# Shaping a nanobody against a YybH family protein

A loop tryptophan stands out at this site on our target, a bacterial YybH family protein. Around it lie an aspartate, a helix bearing a second tryptophan, and strands lined with largely nonpolar side chains. The binder is a 117-residue nanobody. Nothing here is measured: every structure and every outcome is a prediction.

Target sequence: MDSIDTLADAYALAVYEKDEAAFLSLYDMDVLVFDAWGPWSYEGRDAWAAMVRDWFASLGEERVKVTFTPEKSLVGDDWAVWCATTRYAAVAPSGEELRALENRTSWSLRRRDGRWRIVHEHSSGPADFETLKVTLHRP

Starting nanobody: QVQLQESGGGLVQPGGSLRLSCAASGSSISYSIVGWYRQAPGKQRELVAAILGEVITNYADSVKGRFTISRDNAKNTVYLQMNSLKPEDTAVYYCTAIMPYTFKKYWGQGTQVTVSS

Structure prediction before any mutation:
């Protein structure tokens, strides 16, 4: 991707279309993912691909509409940090929104051959110390 | 899509034990929260037990110390070991899987557990 905003748009489009190849092309081969869900980490694009494939397959007829609200970025010549609030909304084939949640996303990015790729992704919601419940809506 | 199939229900005397199994097909449930709900006649469906990963568990107060949830990701299967069964445990037990990101929830068809003298 030749801009970071274009990368976020490509992420949202690939998720909506359930396009595994397009989605995984946004990630570096050696990416480290600390996802909000599931295992402690995904090390390498192949491990992340296994999760993504299962996720997209599990959606049935639903699609996921992803909306980023940018919070902060720090951009150098060939590296960047980009942070956003991310909204994931399940939509029915009719277009009706069924469910939604929000988390916080941080990307560490490298630019190579004119393309930005995700080398590290961290997503989370804050967890309550006593209940261990995660907040999934930005206050 | 995920399909969930429960087995292991039946009739048991008070104090007895049962082990429920839930086999998933269609997609892996390795990346999901899996659990068991139950519904007695005329009552609302209630959470019994849930597991995230292999160690993070949550139990209803009414079953703590008696029931144990576990999973075997290689077999794409979740289990509920039910010990010291009481008549109030009588219900249809449903396996669930909650997928990441938008929390799409899949349900099995249920298995009857009946605890009576």
């Amino acid at each position: 991707m030749d801009s970071i905003d274009t990368l976020a748009d490509a992420y949202a489009l690939a998720v909506y279309e359930k396009d595994e190849a397009a989605f995984l092309s946004l990630y570096d081969m050696d990416v480290l993912v600390f996802d909000a869900w599931g295992p402690w980490s995904y090390e390498g694009r192949d491990a992340w691909a296994a999760m993504v494939r299962d996720w997209f397959a599990s959606l049935g007829e639903e699609r996921v509409k992803v909306t980023f609200t940018p919070e902060k970025s720090l951009v150098g010549d060939d590296w960047a940090v980009w942070c956003a609030t991310t909204r994931y909304a399940a939509v029915a084939p009719s277009g009706e929104e069924l469910r939604a949640l929000e988390n916080r996303t941080s990307w560490s990015l490298r630019r190579r051959d004119g393309r930005w790729r995700i080398v590290h992704e961290h997503s989370s919601g804050p967890a309550d110390f006593e209940t261990l419940k995660v907040t999934l809506h930005r206050p | 899509q995920v399909q969930l199939q429960e087995s292991g229900g039946g009739l048991v005397q008070p104090g007895g034990s049962l082990r429920l199994s839930c086999a998933a097909s269609g997609s892996s449930i390795s990346y999901s929260i899996v659990g068991w709900y139950r519904q007695a006649p005329g009552k609302q469906r209630e959470l019994v037990a849930a597991i995230l990963g292999e160690v993070i568990t949550n139990y209803a107060d009414s079953v703590k110390g008696r029931f144990t949830i576990s999973r075997d990701n290689a077999k794409n299967t979740v289990y509920l070991q039910m010990n010291s069964l009481k008549p109030e445990d009588t219900a249809v037990y449903y396996c669930t899987a909650i997928m990441p990101y938008t929390f799409k929830k899949y349900w099995g068809q249920g298995t009857q557990v009946t605890v009576s003298s």

Numbering runs sequentially along each chain, without an antibody scheme. Of the nanobody's three binding loops, CDR3 supplies most of the starting interface. Its P100, Y101 and F103 gather around that loop tryptophan, target W37, while its T102 reaches the strands. In CDR1, binder Y31 lies between the target's loop and helix. Each variant is made from, and compared with, the best design so far, called the template.

1. Do T102→L and F103→G bring a gain in affinity? Yes, predicted affinity improves. Binder L102 keeps the threonine's contacts with target Y88, A89 and A90, gives up V64, and adds A100 and L101. Binder G103 loses the ring's contacts with target W37, L101 and L136, but joins L102 in backbone hydrogen bonding to target R99. Leucine plausibly suits this nonpolar patch, though neither change can take the credit alone. This becomes the template.

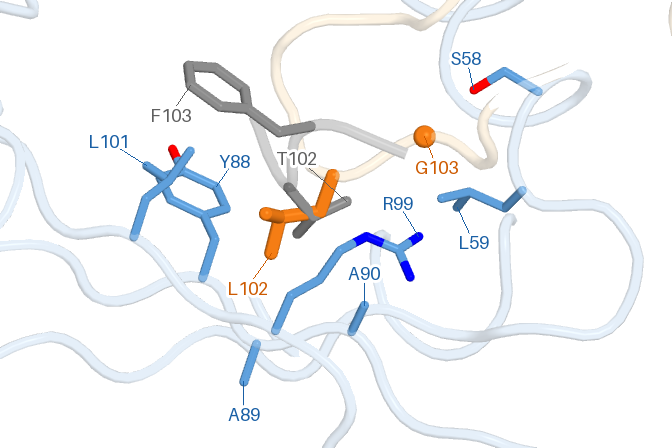
T102→L and F103→G, with old side chains in gray, new in orange, and target residues including Y88, A90, R99 and L101 in blue. In every panel, a dashed line is a polar contact in that particular model; some don't hold up in repeat predictions, and the text doesn't count them.

2. Do S27→R and G103→Q compromise recognition of the target? Yes, predicted recognition suffers badly, and the nanobody cannot be placed reliably. In the template, binder S27 only grazes target A57, and binder G103 bonds through its backbone to target R99. A glutamine might crowd neighboring L102, but the arginine could also be responsible. The template stays.

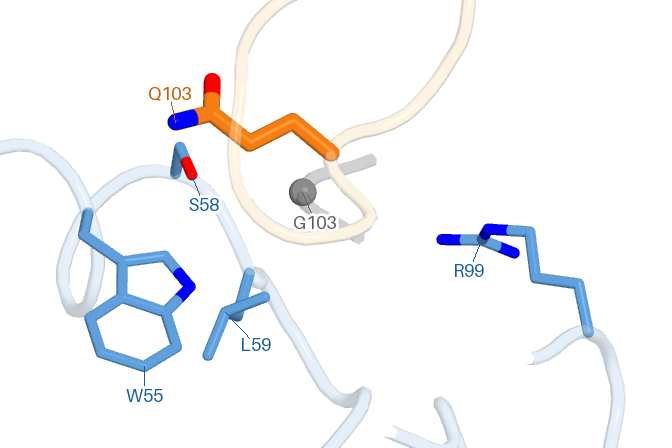
G103→Q beside target W55, S58, L59 and R99.

3. Do S28→K and Y101→V impair binding? Yes, modelled binding is severely impaired, leaving no trustworthy complex. The template's S28 hydrogen-bonds to target D54, while its Y101 nestles among target W37, M51, W55 and Y88 and hydrogen-bonds to D35. Valine has neither the reach nor the hydroxyl to do that job, a likely cost alongside the loss of the serine. Both changes are dropped.

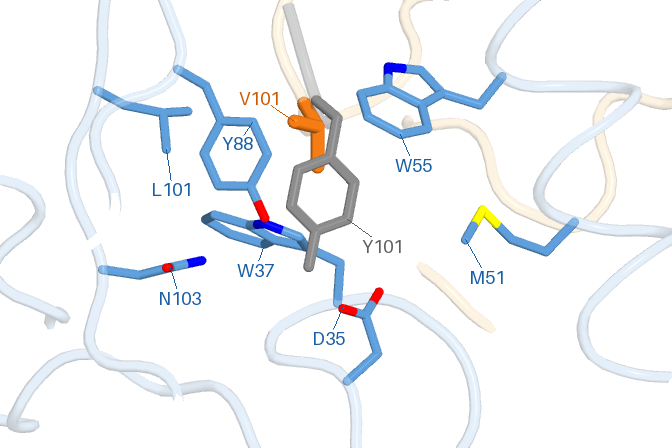
Y101→V among target D35, W37, M51, W55 and Y88.

4. Is binding compromised by I56→N, L102→S and G103→L? Yes, it is predicted to weaken. Binder L103 takes over much of the strand patch that L102 covered, and S102 hydrogen-bonds to target S58. Binder K104 gains a salt bridge to target E62 but loses its hold on S58 and L59. Binder position 56 has no lasting contact either way. Moving the leucine along by one residue seems a poor trade, and the template stands.

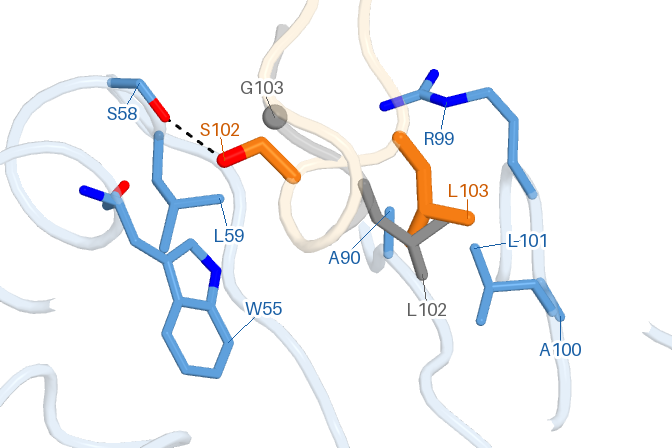
L102→S and G103→L near target S58, L59, A90, R99 and L101.

5. Are V55→G and I56→N affinity-raising changes? Yes, computed affinity rises. Neither CDR2 position touches the target steadily, before or after, although binder Y31 gains a backbone hydrogen bond to target D54. Replacing two branched, greasy side chains may let the loop settle more comfortably, but the contacts explain little. Both changes carry forward.

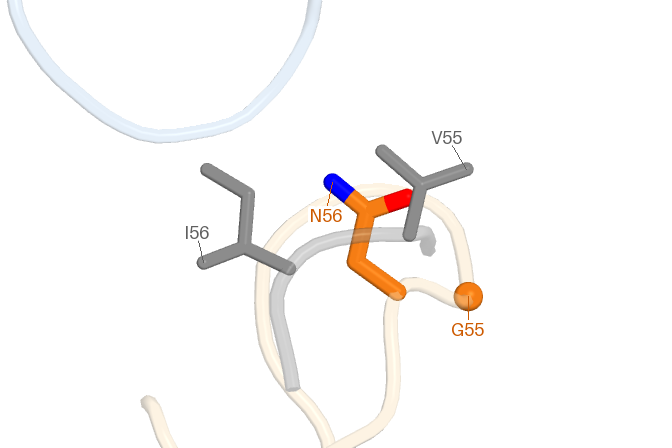
V55→G and I56→N, with no target residue near enough to draw.

6. Do L52→S, I98→R and M99→W compromise recognition? No, predicted recognition improves. Binder positions 52 and 98 make no steady contact in either form. Binder W99 rests against target D54 and S58, without the methionine's contacts to M51 and W55. Binder S27 gains a hydrogen bond to the backbone of target D54, while binder Y31 and Y101 lose bonds to target D54 and S123, respectively. This mixed exchange offers no clear reason for the gain. All three changes join the template.

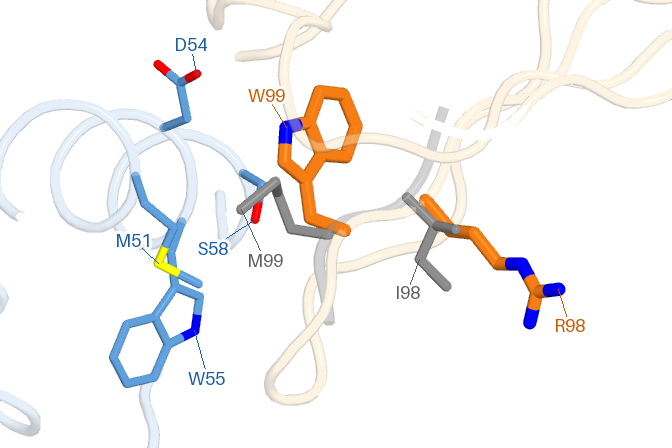
M99→W and I98→R with target M51, D54, W55 and S58.

7. Do W99→N and P100→Y impair binding to the target? Yes, expected binding falls sharply. Binder N99 lies against target W55 and S58, and binder Y100 extends the proline's contact with target W37 to G38. Elsewhere, binder S27 loses its hydrogen bond, and binder Y31 and K104 leave target P39 and L59, respectively. Proline's rigidity may help position the whole loop, though the lost tryptophan could matter too. Neither change is kept.

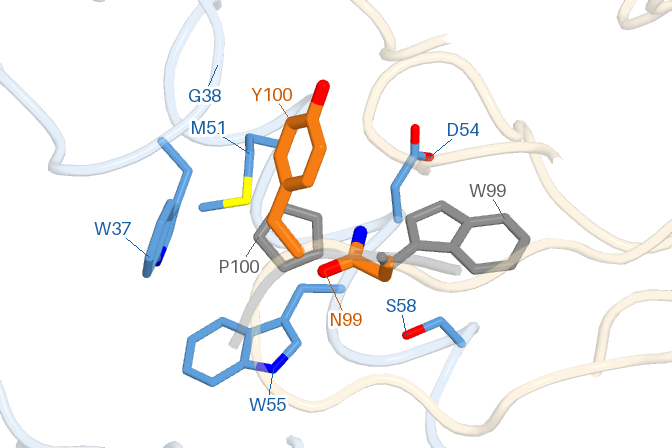
W99→N and P100→Y beside target W37, G38, D54, W55 and S58.

8. Does binding suffer with S30→P, Y31→D and P100→L? Yes, predicted binding is far worse, with no dependable placement. The template's S30 only brushes the target, but its Y31 spans target P39, Y42, A50, M51 and D54, and its P100 meets target W37. Aspartate removes that broad ring and could be repelled by target D54, while adding one proline and removing another may reshape both loops. The template is unchanged.

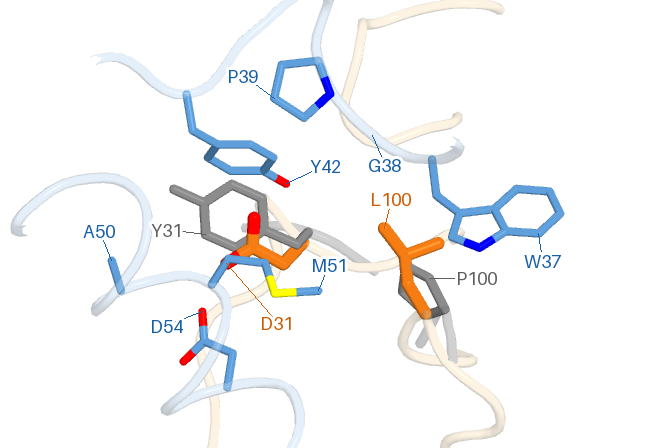
Y31→D and P100→L with target W37, P39, Y42, M51 and D54.

9. Do S27→M and Y31→M increase affinity? No, they reduce predicted affinity. Binder M27 loses the serine's bond to the backbone of target D54, and binder S28 loses its bond to that aspartate too. Binder M31 still touches target M51 but shifts toward W37 and G38, leaving P39, Y42, A50 and D54. A flexible chain may fit this surface less well than a flat ring. The variant is set aside.

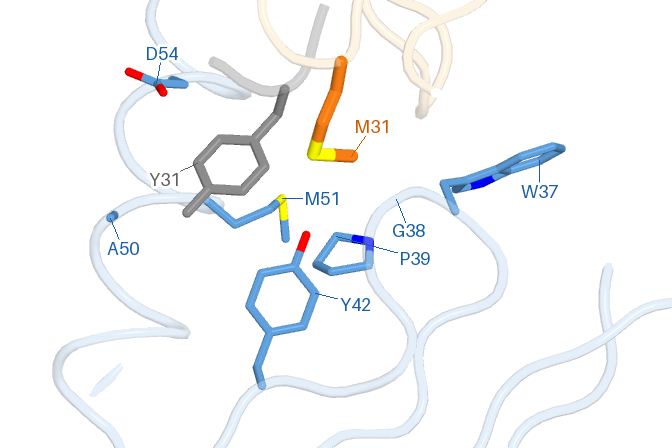
Y31→M among target W37, G38, P39, Y42 and M51.

10. Do S28→D and G103→L compromise recognition of the target? Yes, computed recognition deteriorates greatly, and no reliable complex emerges. Binder S28 hydrogen-bonds to target D54 in the template, so an aspartate there would probably face a like charge. Binder G103 sits lightly against target S58, L59 and R99, where a leucine might compete with binder L102 for the strand patch. Either could account for the result, and neither is retained.

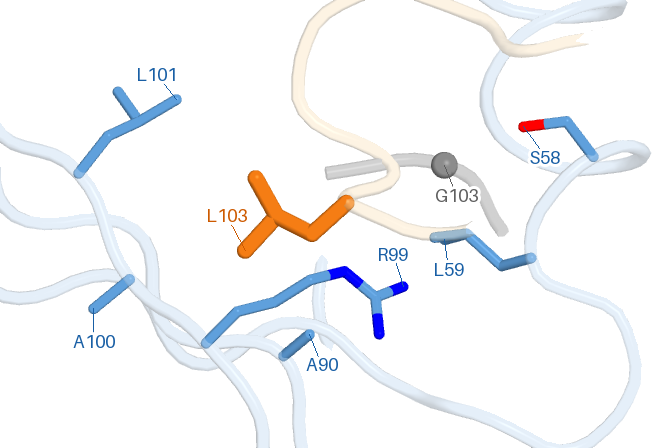
G103→L, overlaid on the template's pose, near target S58, L59, R99 and L101.

11. Do S28→A and Y101→F impair binding? Yes, predicted binding is much weaker. Each change deletes a hydroxyl. Binder F101 still fills the tyrosine's pocket but loses the hydrogen bond to target D35, and binder A28 loses the one to target D54. Binder K104 also slips from target S58 and L59, and binder R98 approaches the like-charged target R99. Filling the pocket appears insufficient without the polar contacts, though the two changes cannot be separated. The template holds.

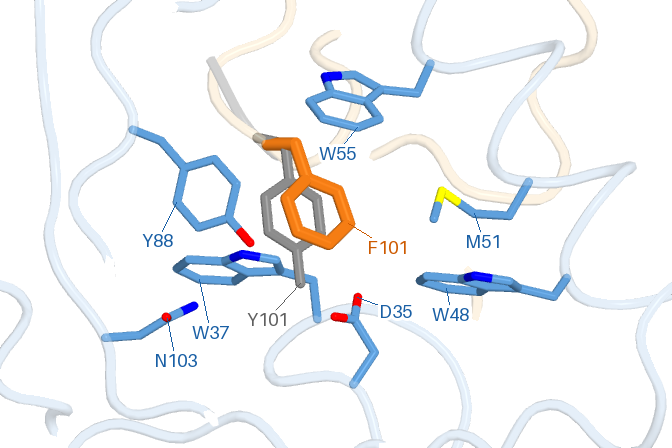
Y101→F among target D35, W37, W48, M51, W55 and Y88.

12. Is binding compromised by G26→Y, Y31→S and Y101→F? Yes, modelled binding drops steeply. Binder Y26 finds no steady partner, and S31 merely skims target D54 where tyrosine covered a wide surface. Binder F101 again lacks the bond to target D35, and binder S27 and S28 both lose their bonds to target D54. CDR1 and CDR3 seem to loosen together, and none of the changes survives.

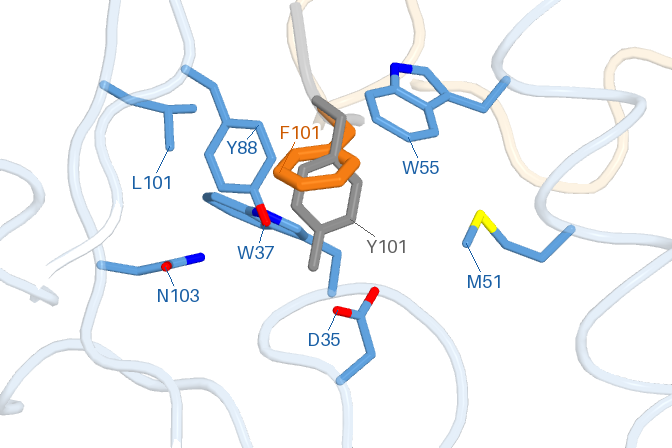
Y101→F with target D35, W37, M51, W55 and Y88.

13. Do I33→A and G53→S bring a gain in affinity? Yes, expected affinity improves. Binder position 33 has no lasting target contact in either form, and the new S53 only just reaches target G38. The contacts do not explain the improvement, which may come from how the nanobody supports its own loops. This is the new template.

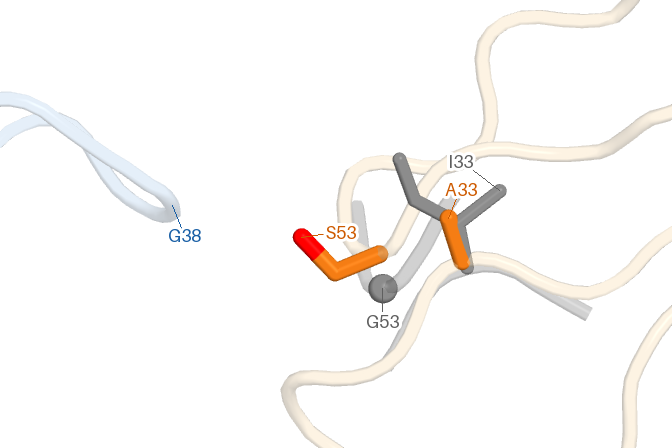
G53→S and I33→A with target G38.

14. Do S28→T and P100→L compromise recognition? Yes, predicted recognition is far poorer. Binder T28 nevertheless keeps the hydrogen bond to target D54, and binder L100 still meets target W37. Binder Y31 loses target A50, while binder E54 trades contact with target P39 for a bond to the G38 backbone. Such modest shifts hardly explain so large a drop, and the loss of proline's backbone constraint is one possible cause. Both changes are discarded.

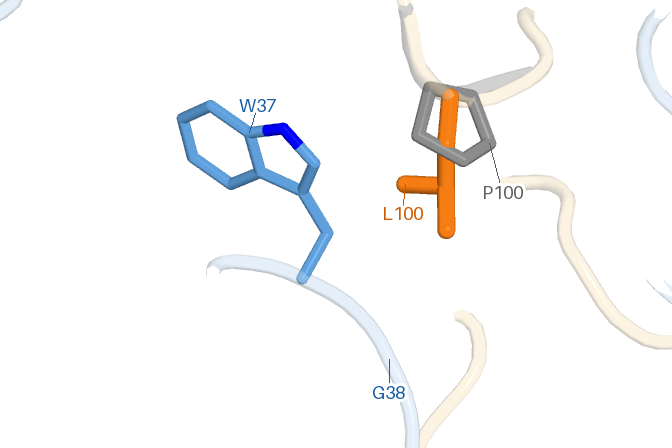
P100→L beside target W37 and G38.

15. Do S30→R, V34→L and K105→E impair binding to the target? No, they improve computed binding. Binder R30 lightly touches target P39 as well as D54, which the serine already brushed. Binder positions 34 and 105 form no steady contacts before or after. A positive charge near the aspartate may help, but no salt bridge appears and the cause remains uncertain. The template takes all three changes.

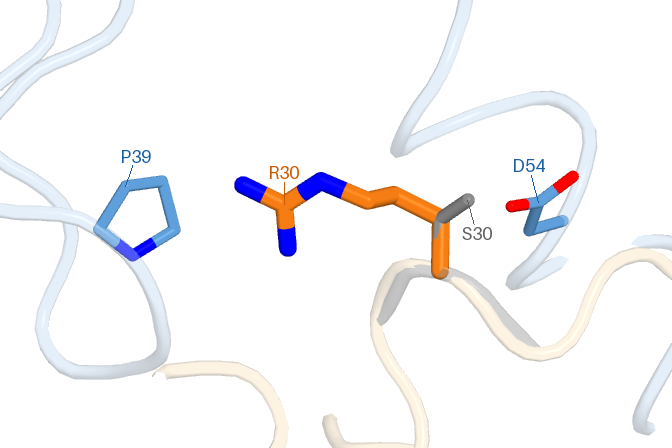
S30→R near target P39 and D54.

16. Does binding suffer with S53→Y, E54→W and L102→M? Yes, it is predicted to be far weaker. Both new rings lie against target G38 and P39, with binder W54 bonding to the G38 backbone, and binder R30 gains a salt bridge to target D54. However, binder M102 misses target A89, and binder S28 and K104 lose their hydrogen bonds to target D54 and S58, respectively. Extra bulk in CDR2 may nudge the other loops out of place. The template is kept.

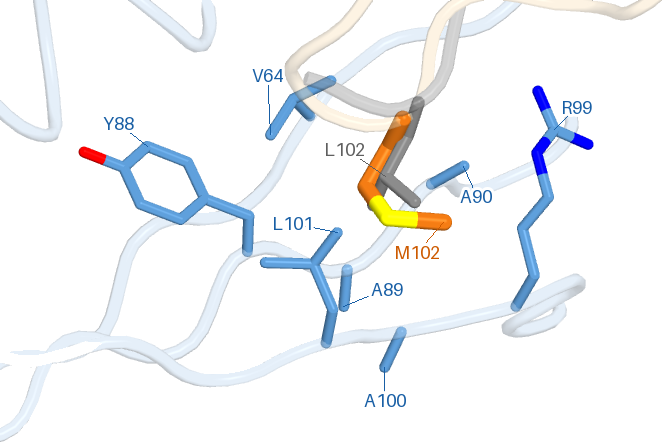
L102→M among target Y88, A89, A90, R99, A100 and L101.

The best design overall is variant 15, which accumulates the changes of variants 1, 5, 6, 13 and 15 and is predicted to bind far better than the starting nanobody.

Final sequence: QVQLQESGGGLVQPGGSLRLSCAASGSSIRYSALGWYRQAPGKQRELVAAISSEGNTNYADSVKGRFTISRDNAKNTVYLQMNSLKPEDTAVYYCTARWPYLGKEYWGQGTQVTVSS

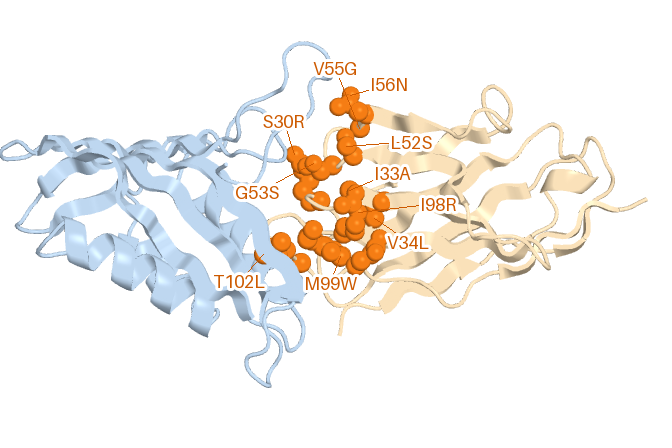
The whole final complex, with the target in pale blue, the binder in pale orange, and side chains that differ from the start as orange spheres.

So what does this target want? In CDR3, the predictions favor a tyrosine at binder position 101, with its ring among target W37, M51, W55 and Y88 and its hydroxyl available to D35. They favor proline at 100 against target W37, and leucine at 102 on the strand patch, followed by glycine at 103. Binder W99, K104 and Y106 line the helix around target S58, with the lysine also forming a salt bridge to target E61.

In CDR1, the predictions favor small hydrogen-bonding serines at 27 and 28 facing target D54, and a broad tyrosine at 31 bridging loop and helix. In CDR2, binder E54 rests on target G38 and P39. Several predicted gains come from positions with little or no target contact, so the residues supporting the loops are worth exploring.

Because every variant combines changes, the cautions are inferences. The predictions argue against acidic side chains facing target D54, removing the hydroxyls at binder 28 and 101, replacing binder Y31 or P100, adding a side chain at 103 beside L102, and loading CDR2 with large rings.